Q: What chemical problem does this site pose for a binder?

A: The target, a DUF7402 domain-containing protein from the PVC group, presents loops that mix aromatic rings with lysines and other polar groups. A binder must cover the greasy patches without stranding those polar groups. All structures and binding effects described here are computed, not measured.

Q: What are the starting sequences?

A: The target: MKKFILISIGLLSLVNIYASDSTYRNVALNPKAGDGSYPQATTNSQYNDTTFAANNAINGQTSNIGYGKTMPSWGPHKRNDLWFKIDFGKEVEIDKAIIWVRAKFKPFAKIDHDSYFKSGVMEFSDGSKHSFTLDRTADAQELKFPKQKTKWVKFTKLVPNKNLWCGFTEVQIWGE

The 63-residue, three-helix minibinder, which is the first template: MSKEELMEYAIDDSVKFVEENFDPSEVDFDGLLAIVASLSEYLDEEEMEEVAEKALEKLRAKQ

The two are predicted to dock like this:
Amino acid sequence: MKKFILISIGLLSLVNIYASDSTYRNVALNPKAGDGSYPQATTNSQYNDTTFAANNAINGQTSNIGYGKTMPSWGPHKRNDLWFKIDFGKEVEIDKAIIWVRAKFKPFAKIDHDSYFKSGVMEFSDGSKHSFTLDRTADAQELKFPKQKTKWVKFTKLVPNKNLWCGFTEVQIWGE
Amino acid sequence: MSKEELMEYAIDDSVKFVEENFDPSEVDFDGLLAIVASLSEYLDEEEMEEVAEKALEKLRAKQ
């Protein structure tokens, strides 16, 4: 009883320490995205409104090794004019994105399965833009940019690694 | 490899991949589409859907 209570108090203290730094957070996160609440993700293309809907890329699931029920994602049709937009529902001040791409993943012994956007542009509500590239890795990829206030981030000019289906497993935007 | 041969390979290999790495009952049609997404370099959307449908059919027949 006492030992379990002390562990729980200790965990709460550790959470409180990290929570006191919580003004800087993933401001794109919405575990219930799609229910009308903010943040919201939208796009000009998604394969369906369930497993491949844009809102799946902001729900907090970063694994690129689950499929179907276990790894919903944003999955568009092939187009050369794709865009993906996160609307925060308010003005935020941000300086970093973190992206997980689908790489280092081998469902086929003889065919490269990596399927991801290797570059794009982030556009902000004031009209400013930040070009980025992504590496072929399963690790979280940080994209730092000058701190700025914005109401949304729109990913445009998305270039796939090959002429194939691509998408985002998870996109985080960090700020306050 | 002909398109038909590629599709047969993809069906069988994606079934094997699911059986080796996941609980097959948790992988659905959309999951199979995601697993074979790189084949969209060679296959159109209908062909991709056919691969996923036939792979799912094989997985369910084994349960």

Q: What does N21W/G31N/S38G do?

A: Predicted binding is much weaker, with no reliable pose. In helix 2, Ser38 gives up a hydroxyl within hydrogen-bonding reach of target Asp112 and His113, but any of the replacements could be responsible.

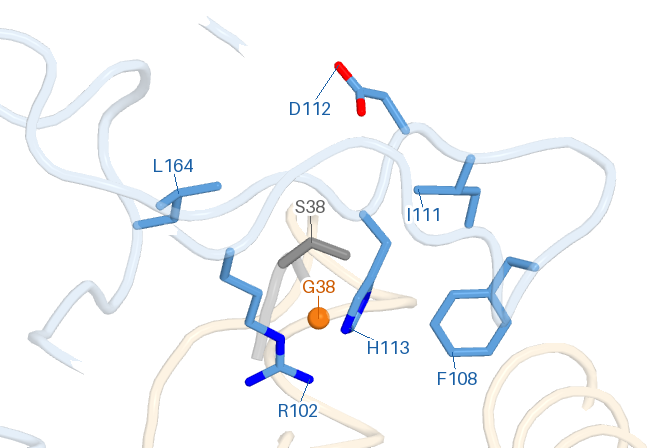
S38G overlaid on the template's pose near target Asp112 and His113, with old side chains gray, new ones orange and target residues blue. Dashes in these pictures mark polar contacts in a single prediction; the text goes by what most predictions agree on, which may be fewer bonds.

Q: And E26M alone?

A: It is predicted to bind far more weakly and cannot be placed confidently. Glu26, in a binder loop, only grazes target Tyr67 and Lys69, so its contacts do not explain the loss.

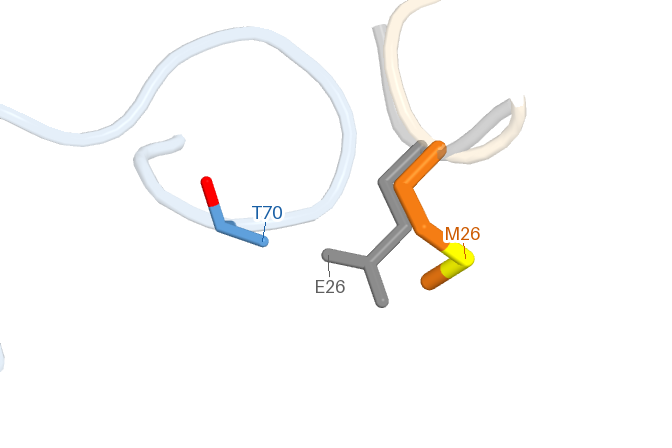
E26M overlaid on the template's pose near target Thr70.

Q: What about L6S/Y9R/I35V/V36I?

A: Predicted binding is far weaker, and the pose is uncertain. The template's Tyr9, Ile35 and Val36 rest against target Ile111, Tyr67 and Phe108 respectively, so several hydrophobic contacts are disturbed at once.

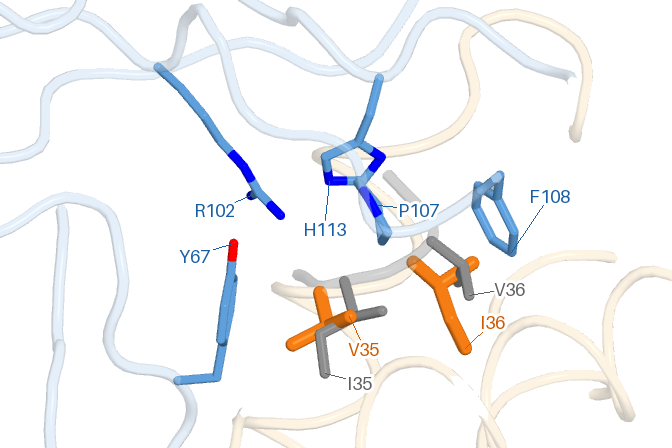
I35V/V36I overlaid on the template's pose near target Tyr67, Phe108 and His113.

Q: How does F17S/N21W/A37V/S38G fare?

A: Predicted binding is stronger, and this becomes the template. In helix 1, Ser17 meets target Phe108, where Phe17 lay against Phe105 and Pro107; Trp21 now covers Pro107. In helix 2, Val37 keeps alanine's contact with target Trp165 and adds His113 and Ser115, while Gly38 hydrogen-bonds to His113 through its backbone. N21W and S38G also appear in the first trial, so context evidently matters.

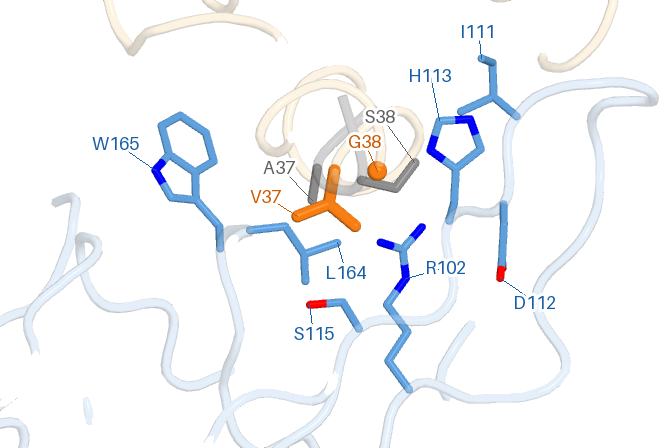
A37V/S38G near target His113, Ser115 and Trp165.

Q: What happens with D30T/I35V/E49F?

A: The variant is predicted to bind much more weakly, with no dependable placement. Binder Asp30 hydrogen-bonds to target Asn48 and Thr51, and Glu49 to target Tyr47. Removing both carboxylates may be the cost, though Ile35 shrinks too.

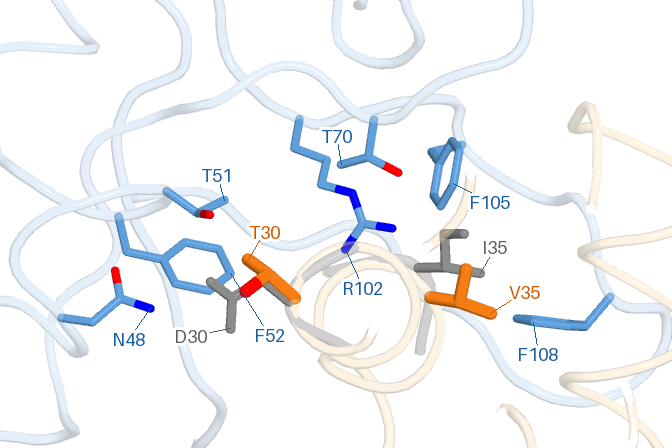
D30T/I35V overlaid on the template's pose near target Asn48, Thr51 and Phe108.

Q: And E41L, in helix 2?

A: Predicted binding is much weaker. Leucine trades a salt bridge with target Lys162 for contact with Leu164, and the binder's Gly38 loses its hydrogen bond to target His113. A purely greasy side chain seems ill-suited to this partly polar spot.

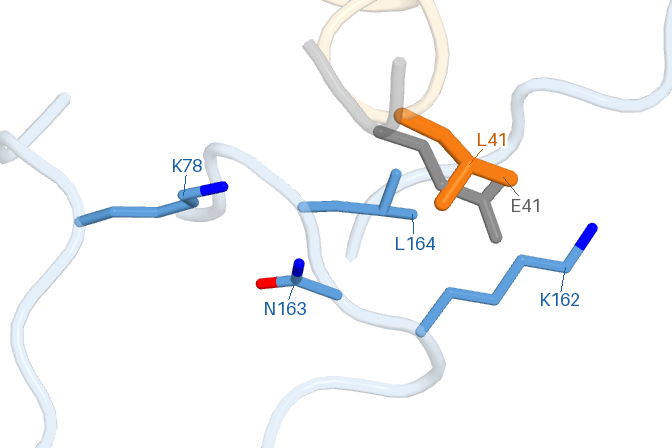
E41L near target Lys162 and Leu164.

Q: What does E26D/E45K/E49K give?

A: Far weaker predicted binding, without a trustworthy pose. In helix 3, Glu45 and Glu49 hydrogen-bond to target His77 and Tyr47 respectively. Lysine cannot accept such bonds and may be repelled by the target's lysines, although E26D could contribute.

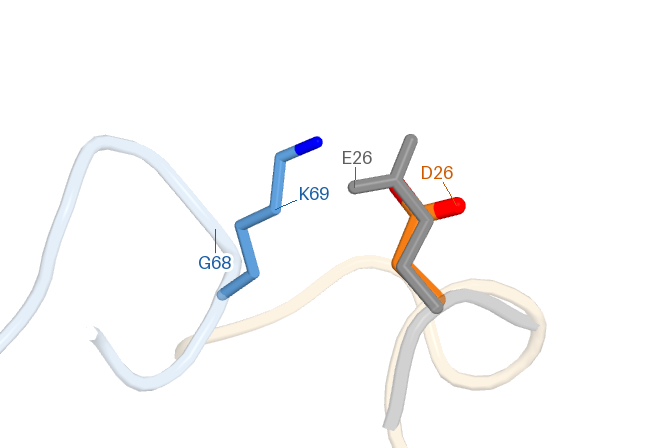
E26D overlaid on the template's pose near target Gly68 and Lys69.

Q: How does E41D compare with the template?

A: It is predicted to bind much more weakly. Aspartate still touches target Lys162 but loses the salt bridge, hydrogen-bonding instead to the Asn163 backbone. Binder Ser40 also stops packing against target Trp165. Keeping the charge is not enough, so reach may matter.

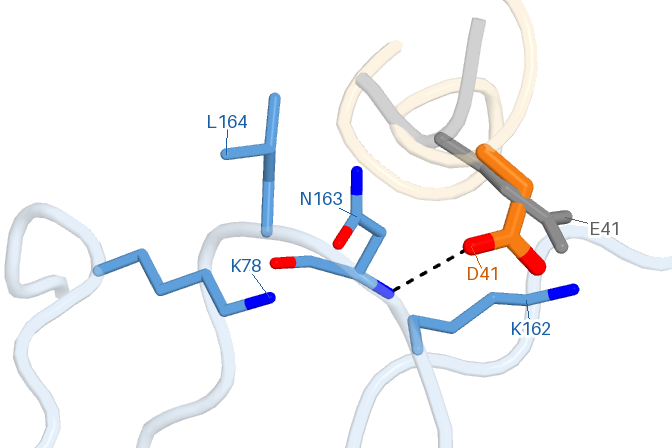
E41D near target Lys162 and Asn163.

Q: What about D13E/S17F/E26K/S40K?

A: Predicted binding is far weaker, and no convincing pose emerges. Binder Ser40 nestles against target Leu164 and Trp165, hydrogen-bonding to the latter's backbone. A long cation may fit poorly there, beside target Lys78, but this trial does not isolate it.

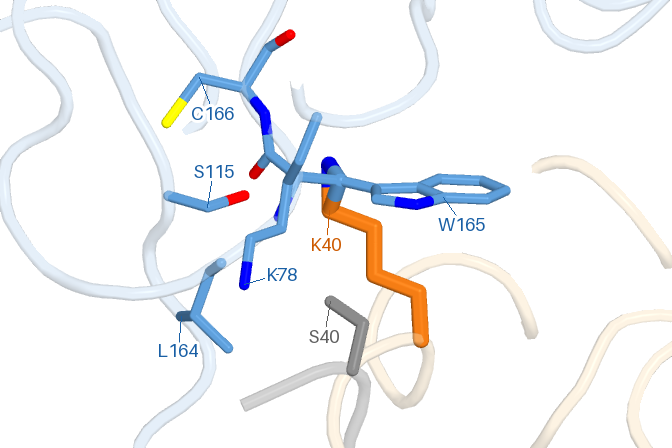
S40K near target Lys78, Leu164 and Trp165.

Q: And E45Y?

A: This replacement makes predicted binding much weaker. Tyrosine lies against target Tyr47, His77 and Trp165 but loses glutamate's hydrogen bond to His77, and binder Val37 leaves target His113 and Ser115. The ring may unseat the neighbouring helix.

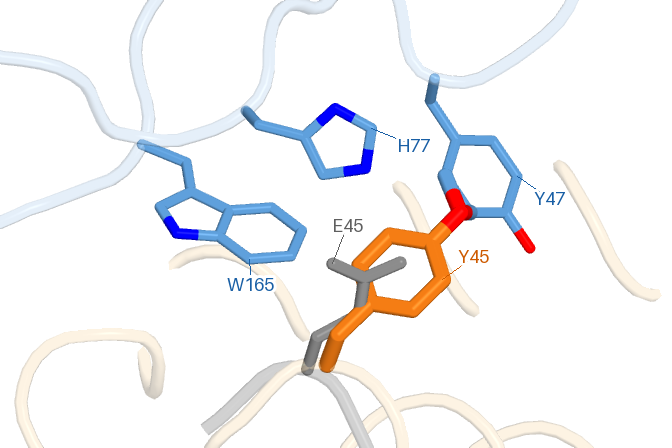
E45Y near target Tyr47, His77 and Trp165.

Q: What comes of Y9L/S17F/V37F?

A: The design is predicted to bind far more weakly. Leu9 loses tyrosine's contacts with target Lys110 and Ile111, while Phe17 lies along Phe105, Lys106 and Pro107. Phe37 abandons target His113 and Ser115 for Tyr47 and Phe52, and binder Leu33 loses target Trp165, which suggests crowding.

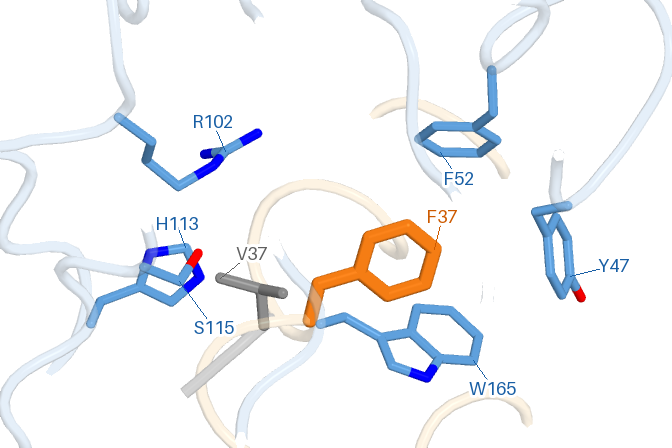
V37F near target Tyr47, Phe52 and Trp165.

Q: And Y9W/V37Y/S40Y?

A: Predicted binding is much weaker, with the binder's position unresolved. Val37 and Ser40 both sit against target Trp165, where there may be no room for tyrosine rings. Y9W's share is unknown.

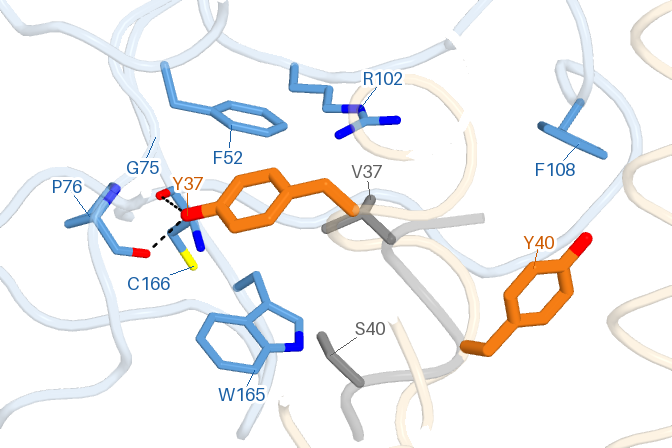
V37Y/S40Y near target Phe52, Arg102 and Trp165.

Q: What does S17F/W21N/V37F/S40E do?

A: It is predicted to bind much more weakly. Asn21 loses tryptophan's contact with target Pro107, while Glu40 stays against Leu164 and Trp165. Phe17 and Phe37 settle as before, and binder Leu33 again loses target Trp165, casting suspicion on that shared pair.

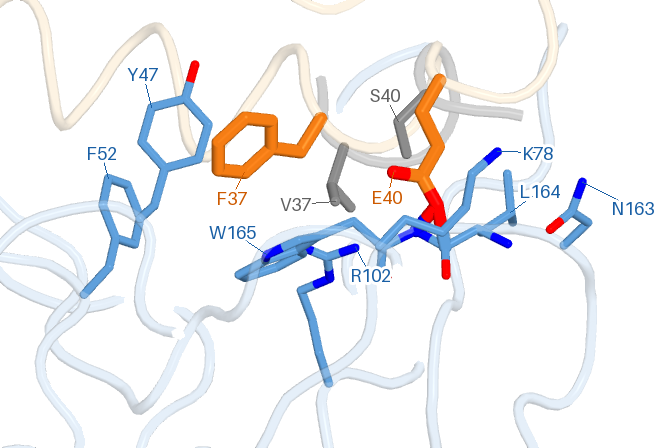
V37F/S40E near target Phe52, Leu164 and Trp165.

Q: How about E20F/F22V/G31Y?

A: Predicted binding is far weaker. Binder position 20 stays clear of the target, and Val22 loses phenylalanine's contacts with target Ile65 and Phe105. Tyr31 reaches target Tyr67, Gly68 and the Ile65 backbone, but binder Val37 and Gly38 let go of target His113.

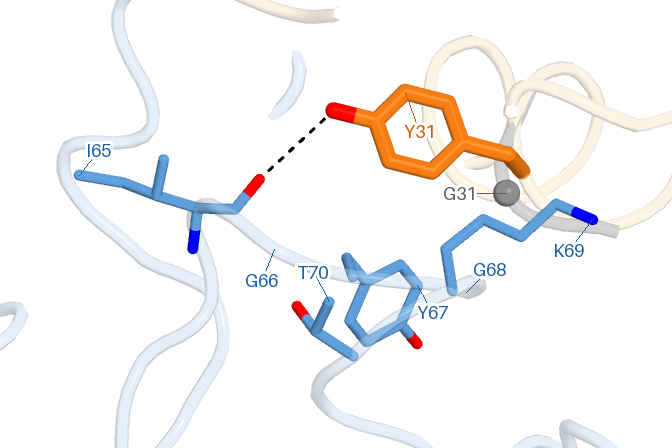
G31Y near target Ile65, Tyr67 and Gly68.

Q: And E41Q?

A: It is predicted to bind more tightly and becomes the template. Glutamine gives up the salt bridge and only brushes target Asp112, Lys162, Asn163 and Leu164. Elsewhere, binder Phe22 and Ile35 gain target Thr70, and binder Asp23 gains Gly68. Given leucine and aspartate, the position seems to need length and polarity more than charge, though local contacts hardly explain the gain.

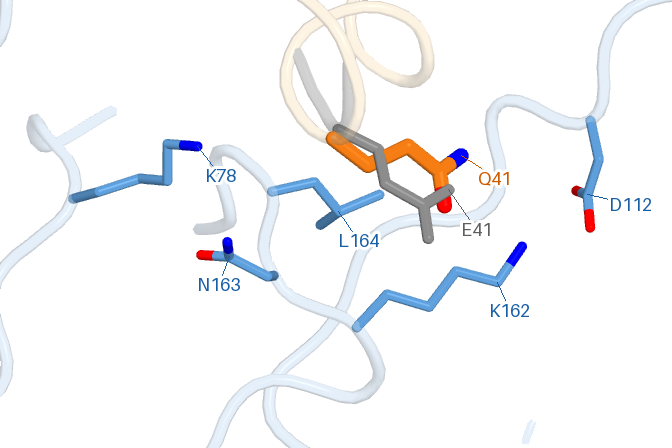
E41Q near target Asp112, Lys162 and Leu164.

Q: What follows from D30E/G31E/A34G?

A: Much weaker predicted binding. Glu30 keeps the hydrogen bonds to target Asn48 and Thr51, and Glu31 bonds to Thr70. However, binder positions 30 and 34 both lose target Phe52, and binder Phe22 leaves target Gly68, Lys69 and Thr70. The polar gain apparently cannot offset the lost packing.

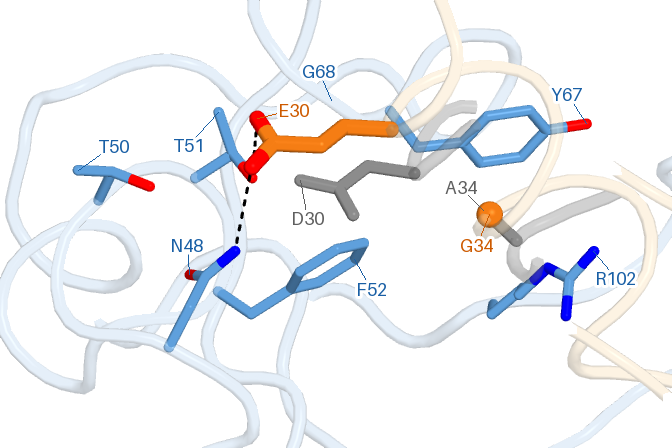
D30E/A34G near target Asn48, Thr51 and Phe52.

Q: And G31S/G38S/L39I?

A: The variant is predicted to bind far more weakly, with no credible pose. Gly38 brings the binder's backbone up to target His113, and Leu39 touches target Ile111. Added bulk or branching might disturb that fit, although the starting design accommodates Ser38.

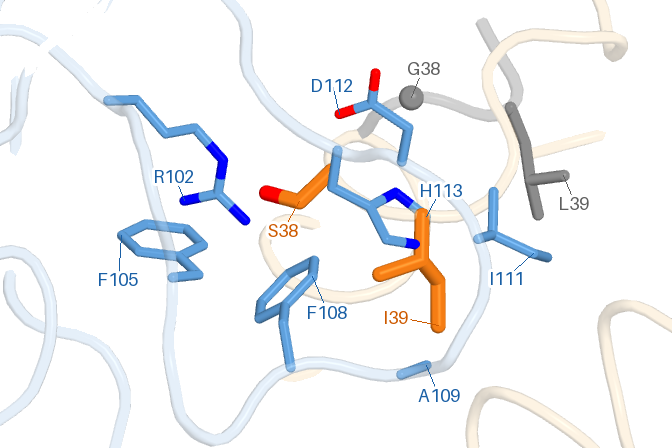
G38S/L39I overlaid on the template's pose near target Ile111 and His113.

Q: What about K16E/G31N/L43F?

A: Predicted binding is stronger, and all three replacements pass into the template. Glu16 forms a salt bridge with target Lys110, where lysine had no steady partner. Asn31 hydrogen-bonds to the side chain and backbone of target Thr70, which glycine scarcely touched. Phe43, in a binder loop, just skims target Lys78. The polar pairings plausibly help, but neither is tested alone.

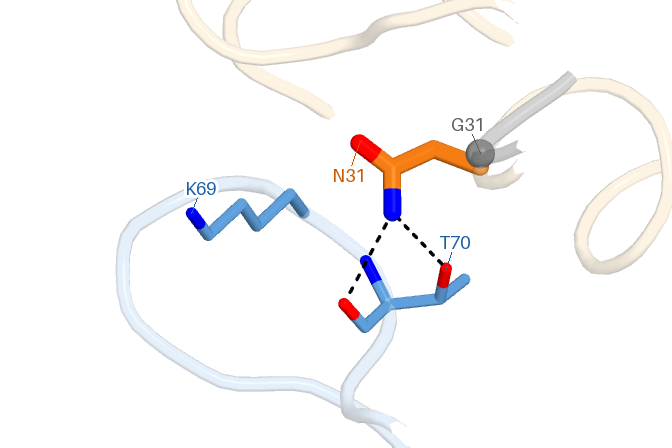
G31N near target Lys69 and Thr70.

Q: And D30N/V37T/Y42D?

A: Predicted binding is much weaker. Asn30 keeps the hydrogen bond to target Thr51 but loses Asn48. Thr37, a polar counterpart of valine, keeps target Trp165 but loses Ser115, and Asp42 gives up tyrosine's faint touch on Ile111. Similar shape may not make up for altered chemistry.

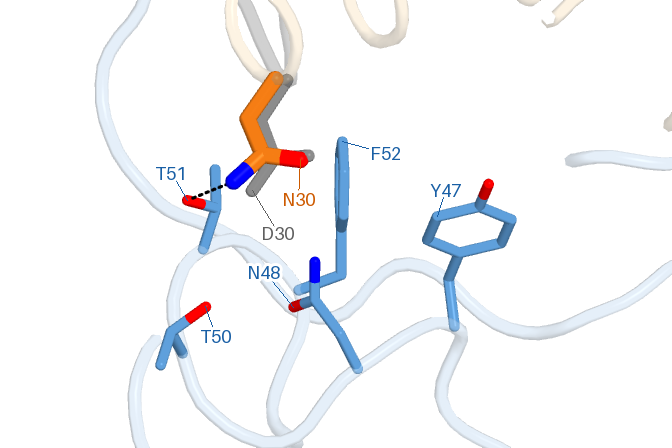
D30N near target Asn48, Thr51 and Phe52.

Q: Which design is best overall?

A: The one carrying K16E/F17S/N21W/G31N/A37V/S38G/E41Q/L43F, which is predicted to bind far more tightly than the start, with a confidently modelled interface.

Its sequence: MSKEELMEYAIDDSVESVEEWFDPSEVDFDNLLAIVVGLSQYFDEEEMEEVAEKALEKLRAKQ

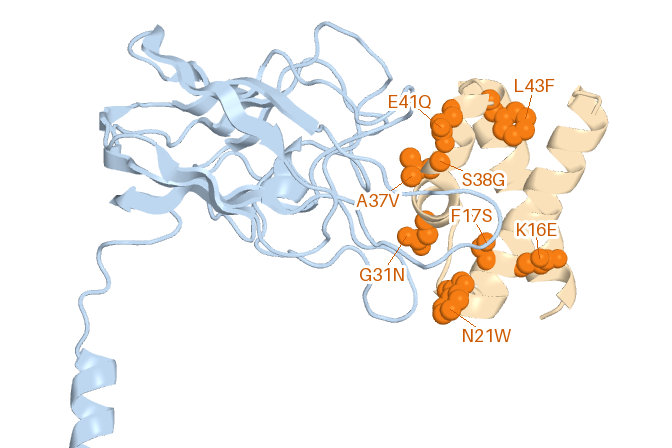
The final complex, with the target pale blue, the binder pale orange and side chains that differ from the start as orange spheres.

Q: What does this target want from a binder?

A: The predictions favor a close-fitting helix 2. Aliphatic Leu33 and Val37 and small Ser40 meet target Trp165, Ala34 meets Phe52, and Gly38 offers its backbone to His113. Outside that helix, binder aromatics Trp21 and Phe22 cover target Pro107 and Phe105 respectively.

Around this core, they favor matched polar groups: binder Asp13 and Glu16 at target Lys110, Asp30 at Asn48 and Thr51, Asn31 at Thr70, and Glu49 at Tyr47. Binder position 41 does best with long, neutral, polar glutamine.

Single replacements argue against leucine or aspartate at binder position 41, tyrosine at 45 and methionine at 26. Less certainly, since the evidence comes from combined replacements, the predictions disfavor rings at 37, bulk at 40, shrinking Phe22 or Ala34, altering Asp30, and lysines at 45 and 49.